# A nanobody against a bacterial octopine/nopaline dehydrogenase domain

The nanobody covers a mostly helical surface on the alpha-helical domain of a bacterial NAD/NADP octopine/nopaline dehydrogenase. A glutamate-rich helical stretch lies beside a patch of proline, methionine and aromatic side chains. All structures and binding outcomes described here come from computation, and none from experiment.

Target sequence: MSSIFDMPCKSLPNYLSVTLTPSNPIFHTSRLYSIFKDWHEGITYPRNILFHEEWNNEASEIMIACDNELQSLCNKIPLDLSSVESLQDYYESHFPREMTNKIRSIKAFKGLKSPMIEIENRWIPDWNSRYFIADFNYELKVIKDISDLFAVPTPTIYMLWQWYCENTENNDSSFF

Starting nanobody: EVQLVESGGGLVQAGGSLRLSCVASGILSDSIIMAWYRQPPGNERDWVATISSSSTFYADSVKGRFTVSRDNAKNTLYLQMNSLEPEDTATYYCWDTYRQIWGQGTLVTVSS

Here is the predicted structure of the unmutated complex.
């Protein structure tokens, strides 16, 4: 039994509400995939790609799909997880084009760069960045494992996890 | 409202091929992410493949043998299964990620 199930019952809803909060594990992973999906060793980019200002409809499509999967998981768990707001509601955007326009419009996101490192005036993804390590290994993977526990389909979250594992040779160990 | 109906399952010998179809009663668009799952006898449903507007992804166990595709004009998702193995025996389900609905499934049996 994982250590999560050993915690007192009254603290479990708070833990799950924080763990299932979508901002990092869905927002960042969807965008990272959209930027780097075609990357493999030997590919370099001519510049750092702006994370939010260059947001595209594919990132929005993936994020909305993950958001729907996460909300379905929250509804299946027999606890009050109503505090977990969907990204679609938070950004008041329920379609890919609408979401893309919204994210590109946020002034606080202007100029924010993607997790890349510069090598000889070219750029590659920084797989050791917290955007990759924390968001995939400690957030997305936990959501995926919880979804497996409750038998909730999360095929888009699975896709993002599979992509990450293929690029980092990570293994698919269950959190539970 | 919207329903997904899988077809194309059946009995096939190892090494053979099948093409599964999943027809939606509503409109599919490029922005809808679709998936295939399978449920081996006595086991839980396993993810097989996901298709987005521009990308496909596969479970390691089927990579190189299965191909997911879609024809939005026909509201249909496909799974081309080649080099079938007995371990591919399962009921195959399509999943609409946006609507969060399953099809009824189509049985594939691979004999050795």
């Amino acid at each position: 039994m994982s250590s999560i199930f050993d915690m007192p019952c009254k603290s479990l809803p708070n833990y799950l509400s924080v763990t299932l909060t979508p901002s990092n594990p869905i927002f960042h992973t969807s965008r990272l995939y959209s930027i780097f999906k075609d990357w493999h060793e030997g590919i370099t980019y001519p510049r750092n790609i702006l994370f939010h200002e260059e947001w595209n409809n594919e990132a929005s499509e993936i994020m909305i799909a993950c958001d729907n999967e996460l909300q379905s998981l929250c509804n299946k768990i027999p606890l009050d997880l109503s505090s977990v707001e969907s990204l679609q509601d938070y950004y008041e955007s329920h379609f890919p084009r609408e979401m893309t326009n919204k994210i590109r419009s946020i002034k606080a996101f202007k100029g924010l760069k993607s997790p890349m490192i510069e090598i000889e005036n070219r750029w590659i993804p920084d797989w050791n960045s917290r955007y990759f390590i924390a968001d995939f290994n400690y957030e997305l993977k936990v959501i995926k494992d919880i979804s497996d526990l409750f038998a909730v389909p999360t095929p888009t979250i699975y896709m993002l996890w599979q992509w990450y594992c293929e690029n980092t040779e990570n293994n698919d160990s269950s959190f539970f | 409202e919207v329903q997904l109906v899988e077809s194309g399952g059946g009995l096939v010998q190892a090494g053979g091929s099948l093409r599964l179809s999943c027809v939606a009663s509503g409109i599919l668009s490029d922005s809808i992410i679709m998936a295939w799952y399978r449920q081996p006898p006595g086991n839980e449903r396993d993810w097989v493949a996901t298709i987005s507007s521009s990308s496909t992804f596969y479970a390691d166990s089927v990579k190189g043998r299965f191909t997911v595709s879609r024809d939005n004009a026909k509201n249909t998702l496909y799974l081309q299964m080649n080099s079938l193995e007995p371990e591919d025996t399962a009921t195959y389900y399509c999943w609409d990620t946006y609507r969060q609905i399953w099809g009824q499934g189509t049985l594939v049996t691979v004999s050795s």

Numbering is sequential along each chain and follows no antibody scheme. Each round modifies the current lead, initially the starting nanobody.

## 1. Ile33Tyr/Ala35Leu/Gln100Thr

Ile33Tyr/Ala35Leu/Gln100Thr ranks far lower than the start and is dropped. Originally, binder Ile33 rests on target Ala65, binder Ala35 meets target Pro155, and binder Gln100 hydrogen-bonds to the backbone of target Asn68. The variant cannot be placed reliably. Crowding or a lost hydrogen bond could be responsible, but the three changes cannot be judged separately.

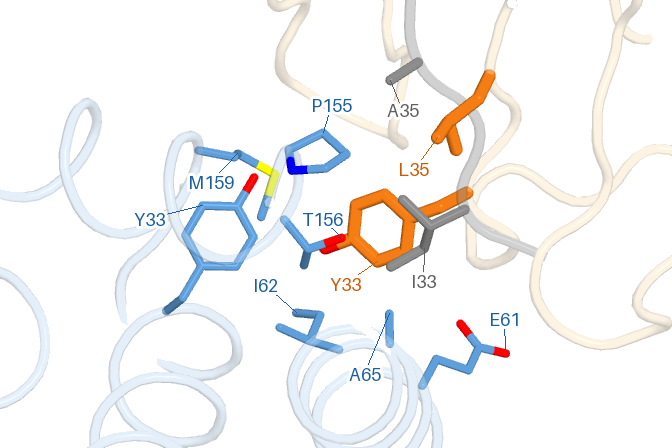
Ile33Tyr and Ala35Leu near target Ala65 and Pro155, with old side chains gray, new ones orange and target residues blue. The close-ups each come from a single predicted structure, whose polar contacts are dashed; the text goes by what most predictions agree on, which may be fewer bonds.

## 2. Ser52Gly

Ser52Gly is expected to hurt binding and is not kept. This CDR2 serine only grazes target Glu58 and Glu61, so lost contacts explain little. Glycine, which leaves the binding geometry uncertain, may make the loop too flexible.

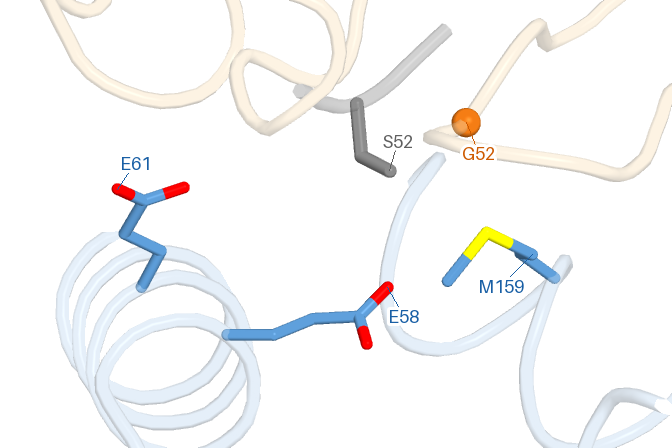
Ser52Gly near target Glu58, Glu61 and Met159.

## 3. Gln100Asn

The calculation strongly disfavors Gln100Asn, so glutamine stays in CDR3. Asparagine has the same amide but is one methylene shorter, and may fail to reach the backbone of target Asn68. No dependable complex emerges to confirm this.

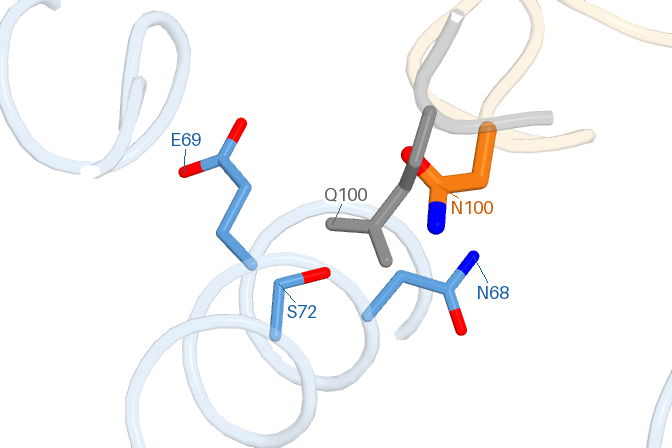
Gln100Asn near target Asn68, Glu69 and Ser72.

## 4. Ser31Asn

Ser31Asn ranks lower and is set aside. The CDR1 serine makes only marginal contact with target Glu61, and the variant's placement is unresolved, so the contacts do not explain the result.

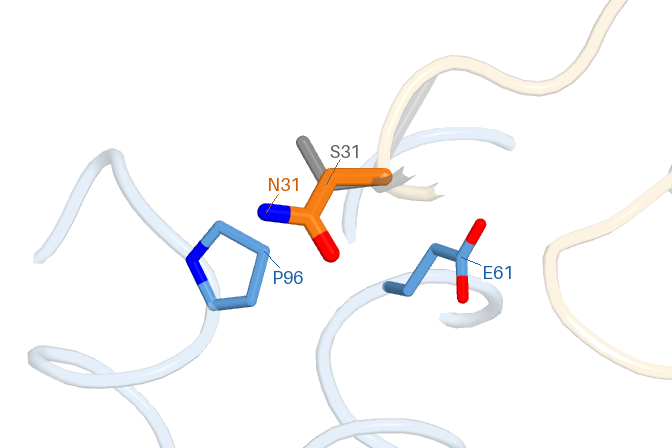
Ser31Asn near target Glu61 and Pro96.

## 5. Ser55Tyr

Ser55Tyr is predicted to impair binding severely and is discarded. The small CDR2 serine hydrogen-bonds to target Tyr33, Lys37 and Glu58. Tyrosine gives no credible arrangement, perhaps because its ring carries the hydroxyl too far out to serve this polar cluster.

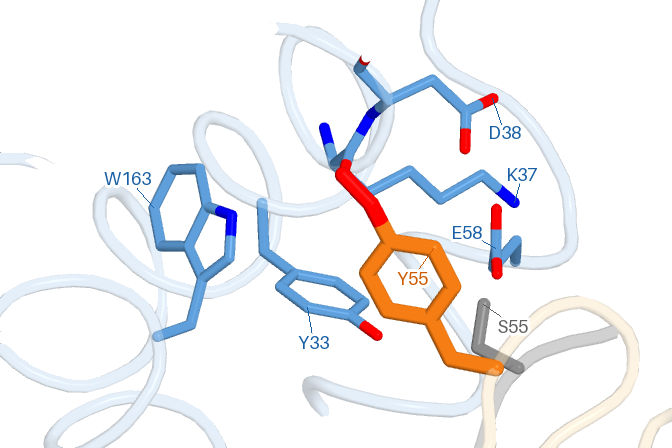
Ser55Tyr near target Tyr33, Lys37 and Glu58.

## 6. Ser53Arg

Ser53Arg is predicted to improve binding greatly and becomes the current lead. In CDR2, a hydrogen bond to target Glu61 gives way to a salt bridge, suggesting that a long, positive side chain suits this acidic helix.

Elsewhere, binder Ser52 and Phe57 gain packing against target Met159 and Gln162, respectively. Binder Ile33 leaves target Ala65, and binder Asp60 no longer lies close to the like-charged target Glu166. These shifts may also contribute.

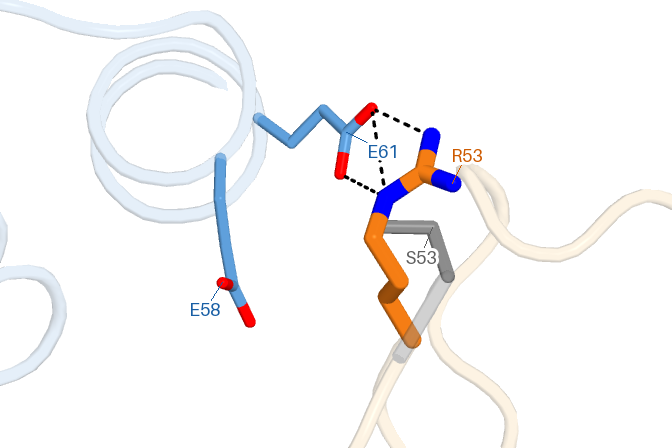
Ser53Arg near target Glu58 and Glu61.

## 7. Thr97Ser

Thr97Ser ranks below the current lead and is not adopted. The CDR3 threonine lies against target Glu69, whereas serine hydrogen-bonds to it, and binder Ile33 gains contact with target Thr156. In this setting, the new contacts apparently do not make up for threonine's packing.

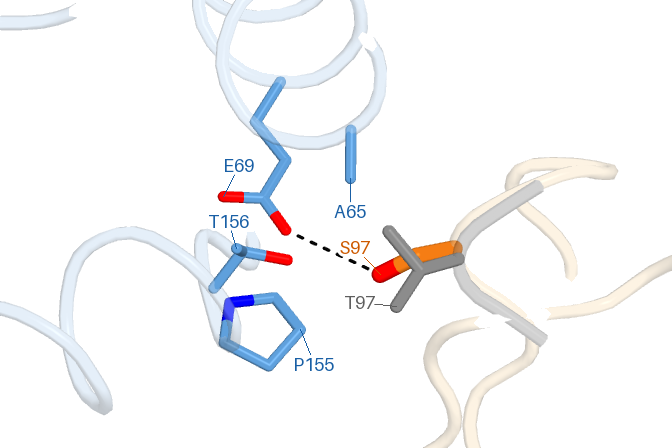
Thr97Ser near target Ala65, Glu69, Pro155 and Thr156.

## 8. Ser31Lys

Ser31Lys is heavily disfavored by the calculation, and serine remains. Both side chains touch target Glu61, but lysine forms no salt bridge with it. The contacts leave the large penalty unexplained, though they show that a nearby opposite charge does not guarantee an ion pair.

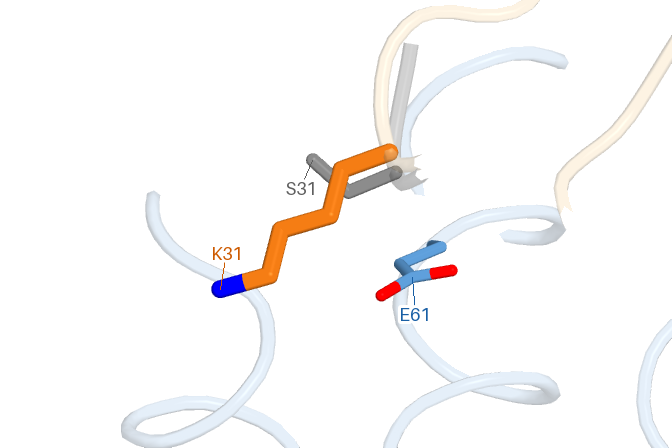
Ser31Lys beside target Glu61.

## 9. Thr97Arg

Thr97Arg is expected to hurt substantially and is rejected. Threonine sits against target Glu69, a possible partner for arginine, yet the variant has no well-defined position on the target. There may be too little room for so long a side chain.

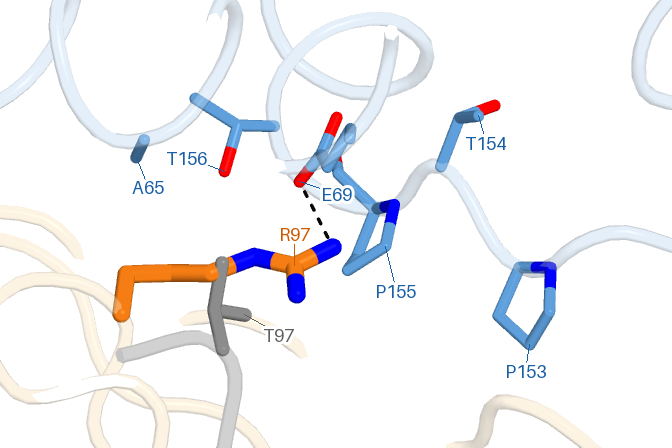
Thr97Arg near target Glu69, Pro155 and Thr156.

## 10. Trp95Ala

With Trp95Ala the design ranks far lower, so tryptophan is retained. Its broad ring in CDR3 covers target Pro153 and Pro155, a common pairing of aromatic and proline rings. Alanine cannot supply that surface, which probably explains why no convincing complex is found.

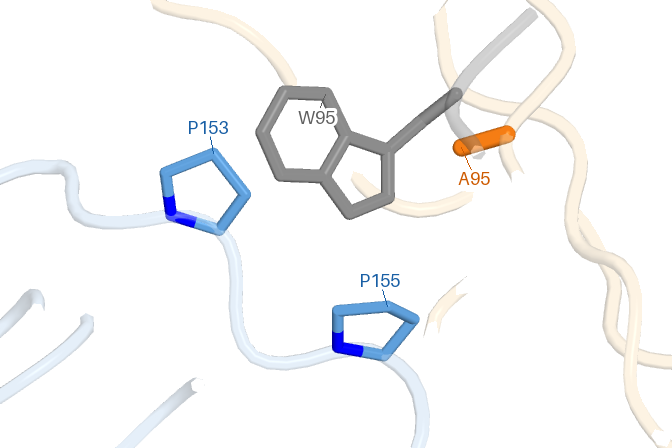
Trp95Ala beside target Pro153 and Pro155.

## 11. Ser52Arg

Ser52Arg is expected to help and joins Arg53 in the current lead. Serine packs against target Met159. Arginine keeps that contact, extends to target Glu58 and Ile62, and forms salt bridges with Glu58 and Glu61. These gains seem to outweigh its closeness to the positive target Lys37.

Binder Ile33 also moves from target Ile62 to Thr156, and binder Thr50 takes over from binder Tyr37 in packing against target Pro155. The backbone of binder Tyr58 gains a hydrogen bond to target Gln162, while binder Ser31 loses its packing with target Glu61.

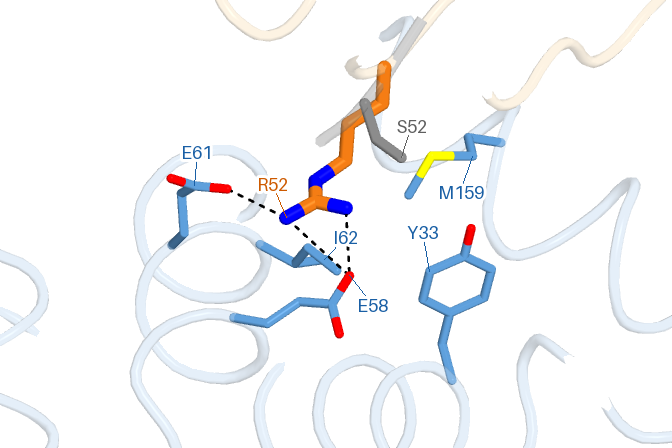
Ser52Arg near target Glu58, Glu61, Ile62 and Met159.

## 12. Arg52Lys/Phe57Trp/Trp95Tyr

Arg52Lys/Phe57Trp/Trp95Tyr is predicted to impair binding sharply and is dropped. In the current lead, Arg52 bridges two target glutamates, Phe57 lies against target Tyr33, Met159, Gln162 and Trp163, and Trp95 covers the target prolines. Each change preserves charge or aromatic character but alters shape. The resulting complex is uncertain, and no single change can be blamed.

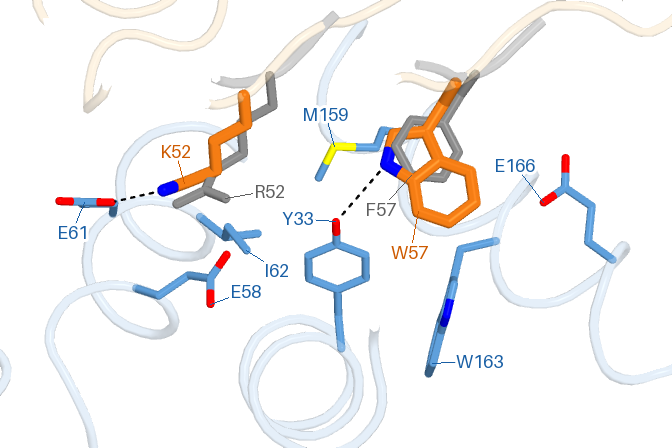
Arg52Lys and Phe57Trp near target Tyr33, Glu58, Glu61, Met159 and Trp163.

## 13. Arg52His/Phe57Tyr/Thr97Ser

Arg52His/Phe57Tyr/Thr97Ser ranks higher, and all three changes enter the current lead. Binder His52 gives up arginine's salt bridges and Met159 contact, but fits against target Glu58, Glu61 and Ile62 and hydrogen-bonds to Glu61. The like-charge contact with target Lys37 disappears.

Binder Tyr57 keeps phenylalanine's packing and adds a hydrogen bond to target Tyr33. Binder position 97 only brushes target Glu69, Pro155 and Thr156, both before and after. The new hydrogen bonds may help, but credit cannot be divided, and Thr97Ser alone is disfavored in the earlier setting of round 7.

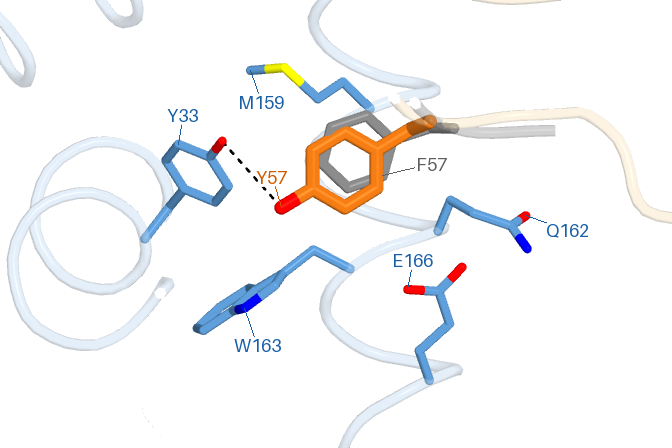
Phe57Tyr near target Tyr33, Met159, Gln162 and Trp163.

## 14. Ser31Asp

Ser31Asp ranks about level with the current lead, which stays in place. Aspartate touches target Glu61 as serine does, while bringing a like charge close to it. Any repulsion appears to be small or offset.

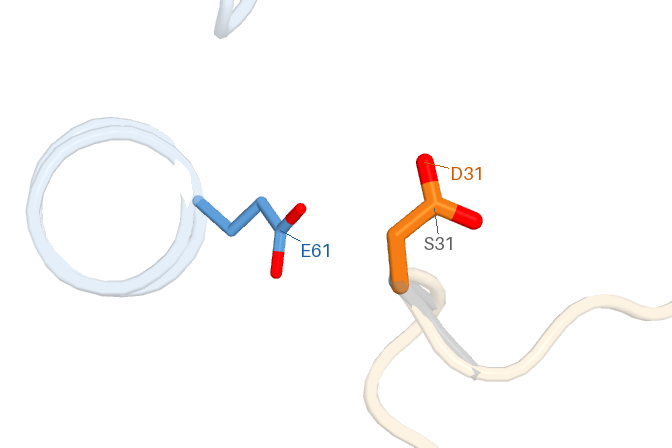
Ser31Asp beside target Glu61.

## 15. Ser97Tyr

The calculation strongly disfavors Ser97Tyr, so serine is kept. Serine lightly touches target Glu69, Pro155 and Thr156, while tyrosine yields no trustworthy placement. Together with the arginine result, this suggests limited room at binder position 97.

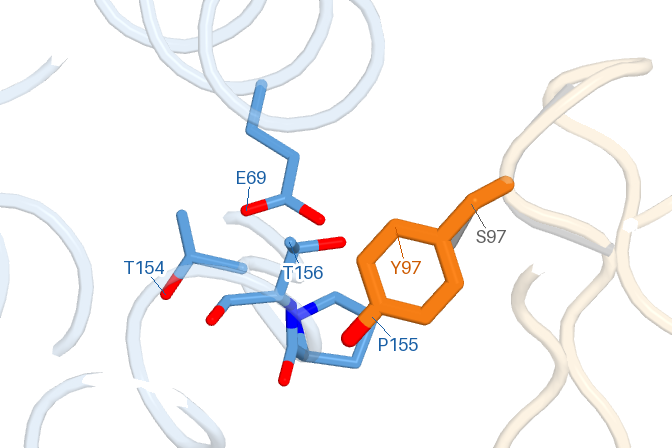
Ser97Tyr laid onto the earlier design's pose, near target Glu69, Pro155 and Thr156.

## 16. Arg53His

Arg53His is expected to hurt greatly and is not kept. Arginine lies along target Glu58 and forms a salt bridge with Glu61, whereas the histidine variant cannot be positioned with confidence. Shorter and mostly neutral, histidine probably lacks the reach and charge to replace it.

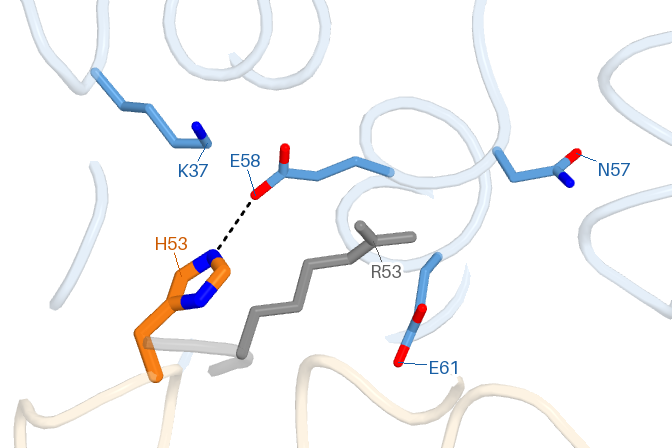
Arg53His near target Lys37, Glu58 and Glu61.

## The final design and what the target wants

The best design comes from round 13 and carries Ser52His/Ser53Arg/Phe57Tyr/Thr97Ser relative to the start. It ranks far higher than the starting nanobody, and its interface is predicted with confidence.

Final nanobody: EVQLVESGGGLVQAGGSLRLSCVASGILSDSIIMAWYRQPPGNERDWVATIHRSSTYYADSVKGRFTVSRDNAKNTLYLQMNSLEPEDTATYYCWDSYRQIWGQGTLVTVSS

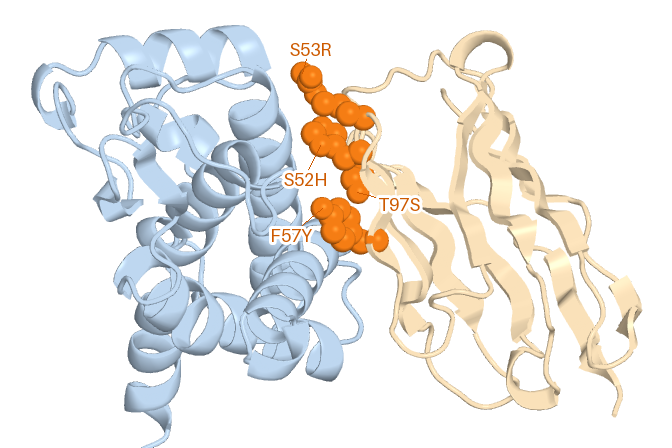
The final complex, with the target pale blue, the binder pale orange and side chains that differ from the start as orange spheres.

Against target Glu58 and Glu61, the predictions favor arginine at binder position 53, the largest single gain. At binder position 52, they favor a side chain that both packs and makes polar contacts: arginine, or histidine within the final combination. They also favor a small serine at 55 for hydrogen bonds to target Tyr33 and Lys37, and accept phenylalanine or tyrosine at 57 against target Met159 and Trp163.

Over target Pro153 and Pro155, the predictions favor broad aromatic cover. Binder Trp95 is supported by a single-change test, while framework Tyr37, Trp47 and Trp102 are implicated only by their contacts. At binder position 100, glutamine is preferred to the shorter asparagine, and in the final model it hydrogen-bonds to target Ser72.

The predictions disfavor bulk at binder positions 55 and 97, glycine at 52, histidine at 53, and asparagine or lysine at 31. Positive charge is expected to help where it forms salt bridges, as at 52 and 53, but the results at 31 and 97 warn against adding it merely because a target glutamate is nearby.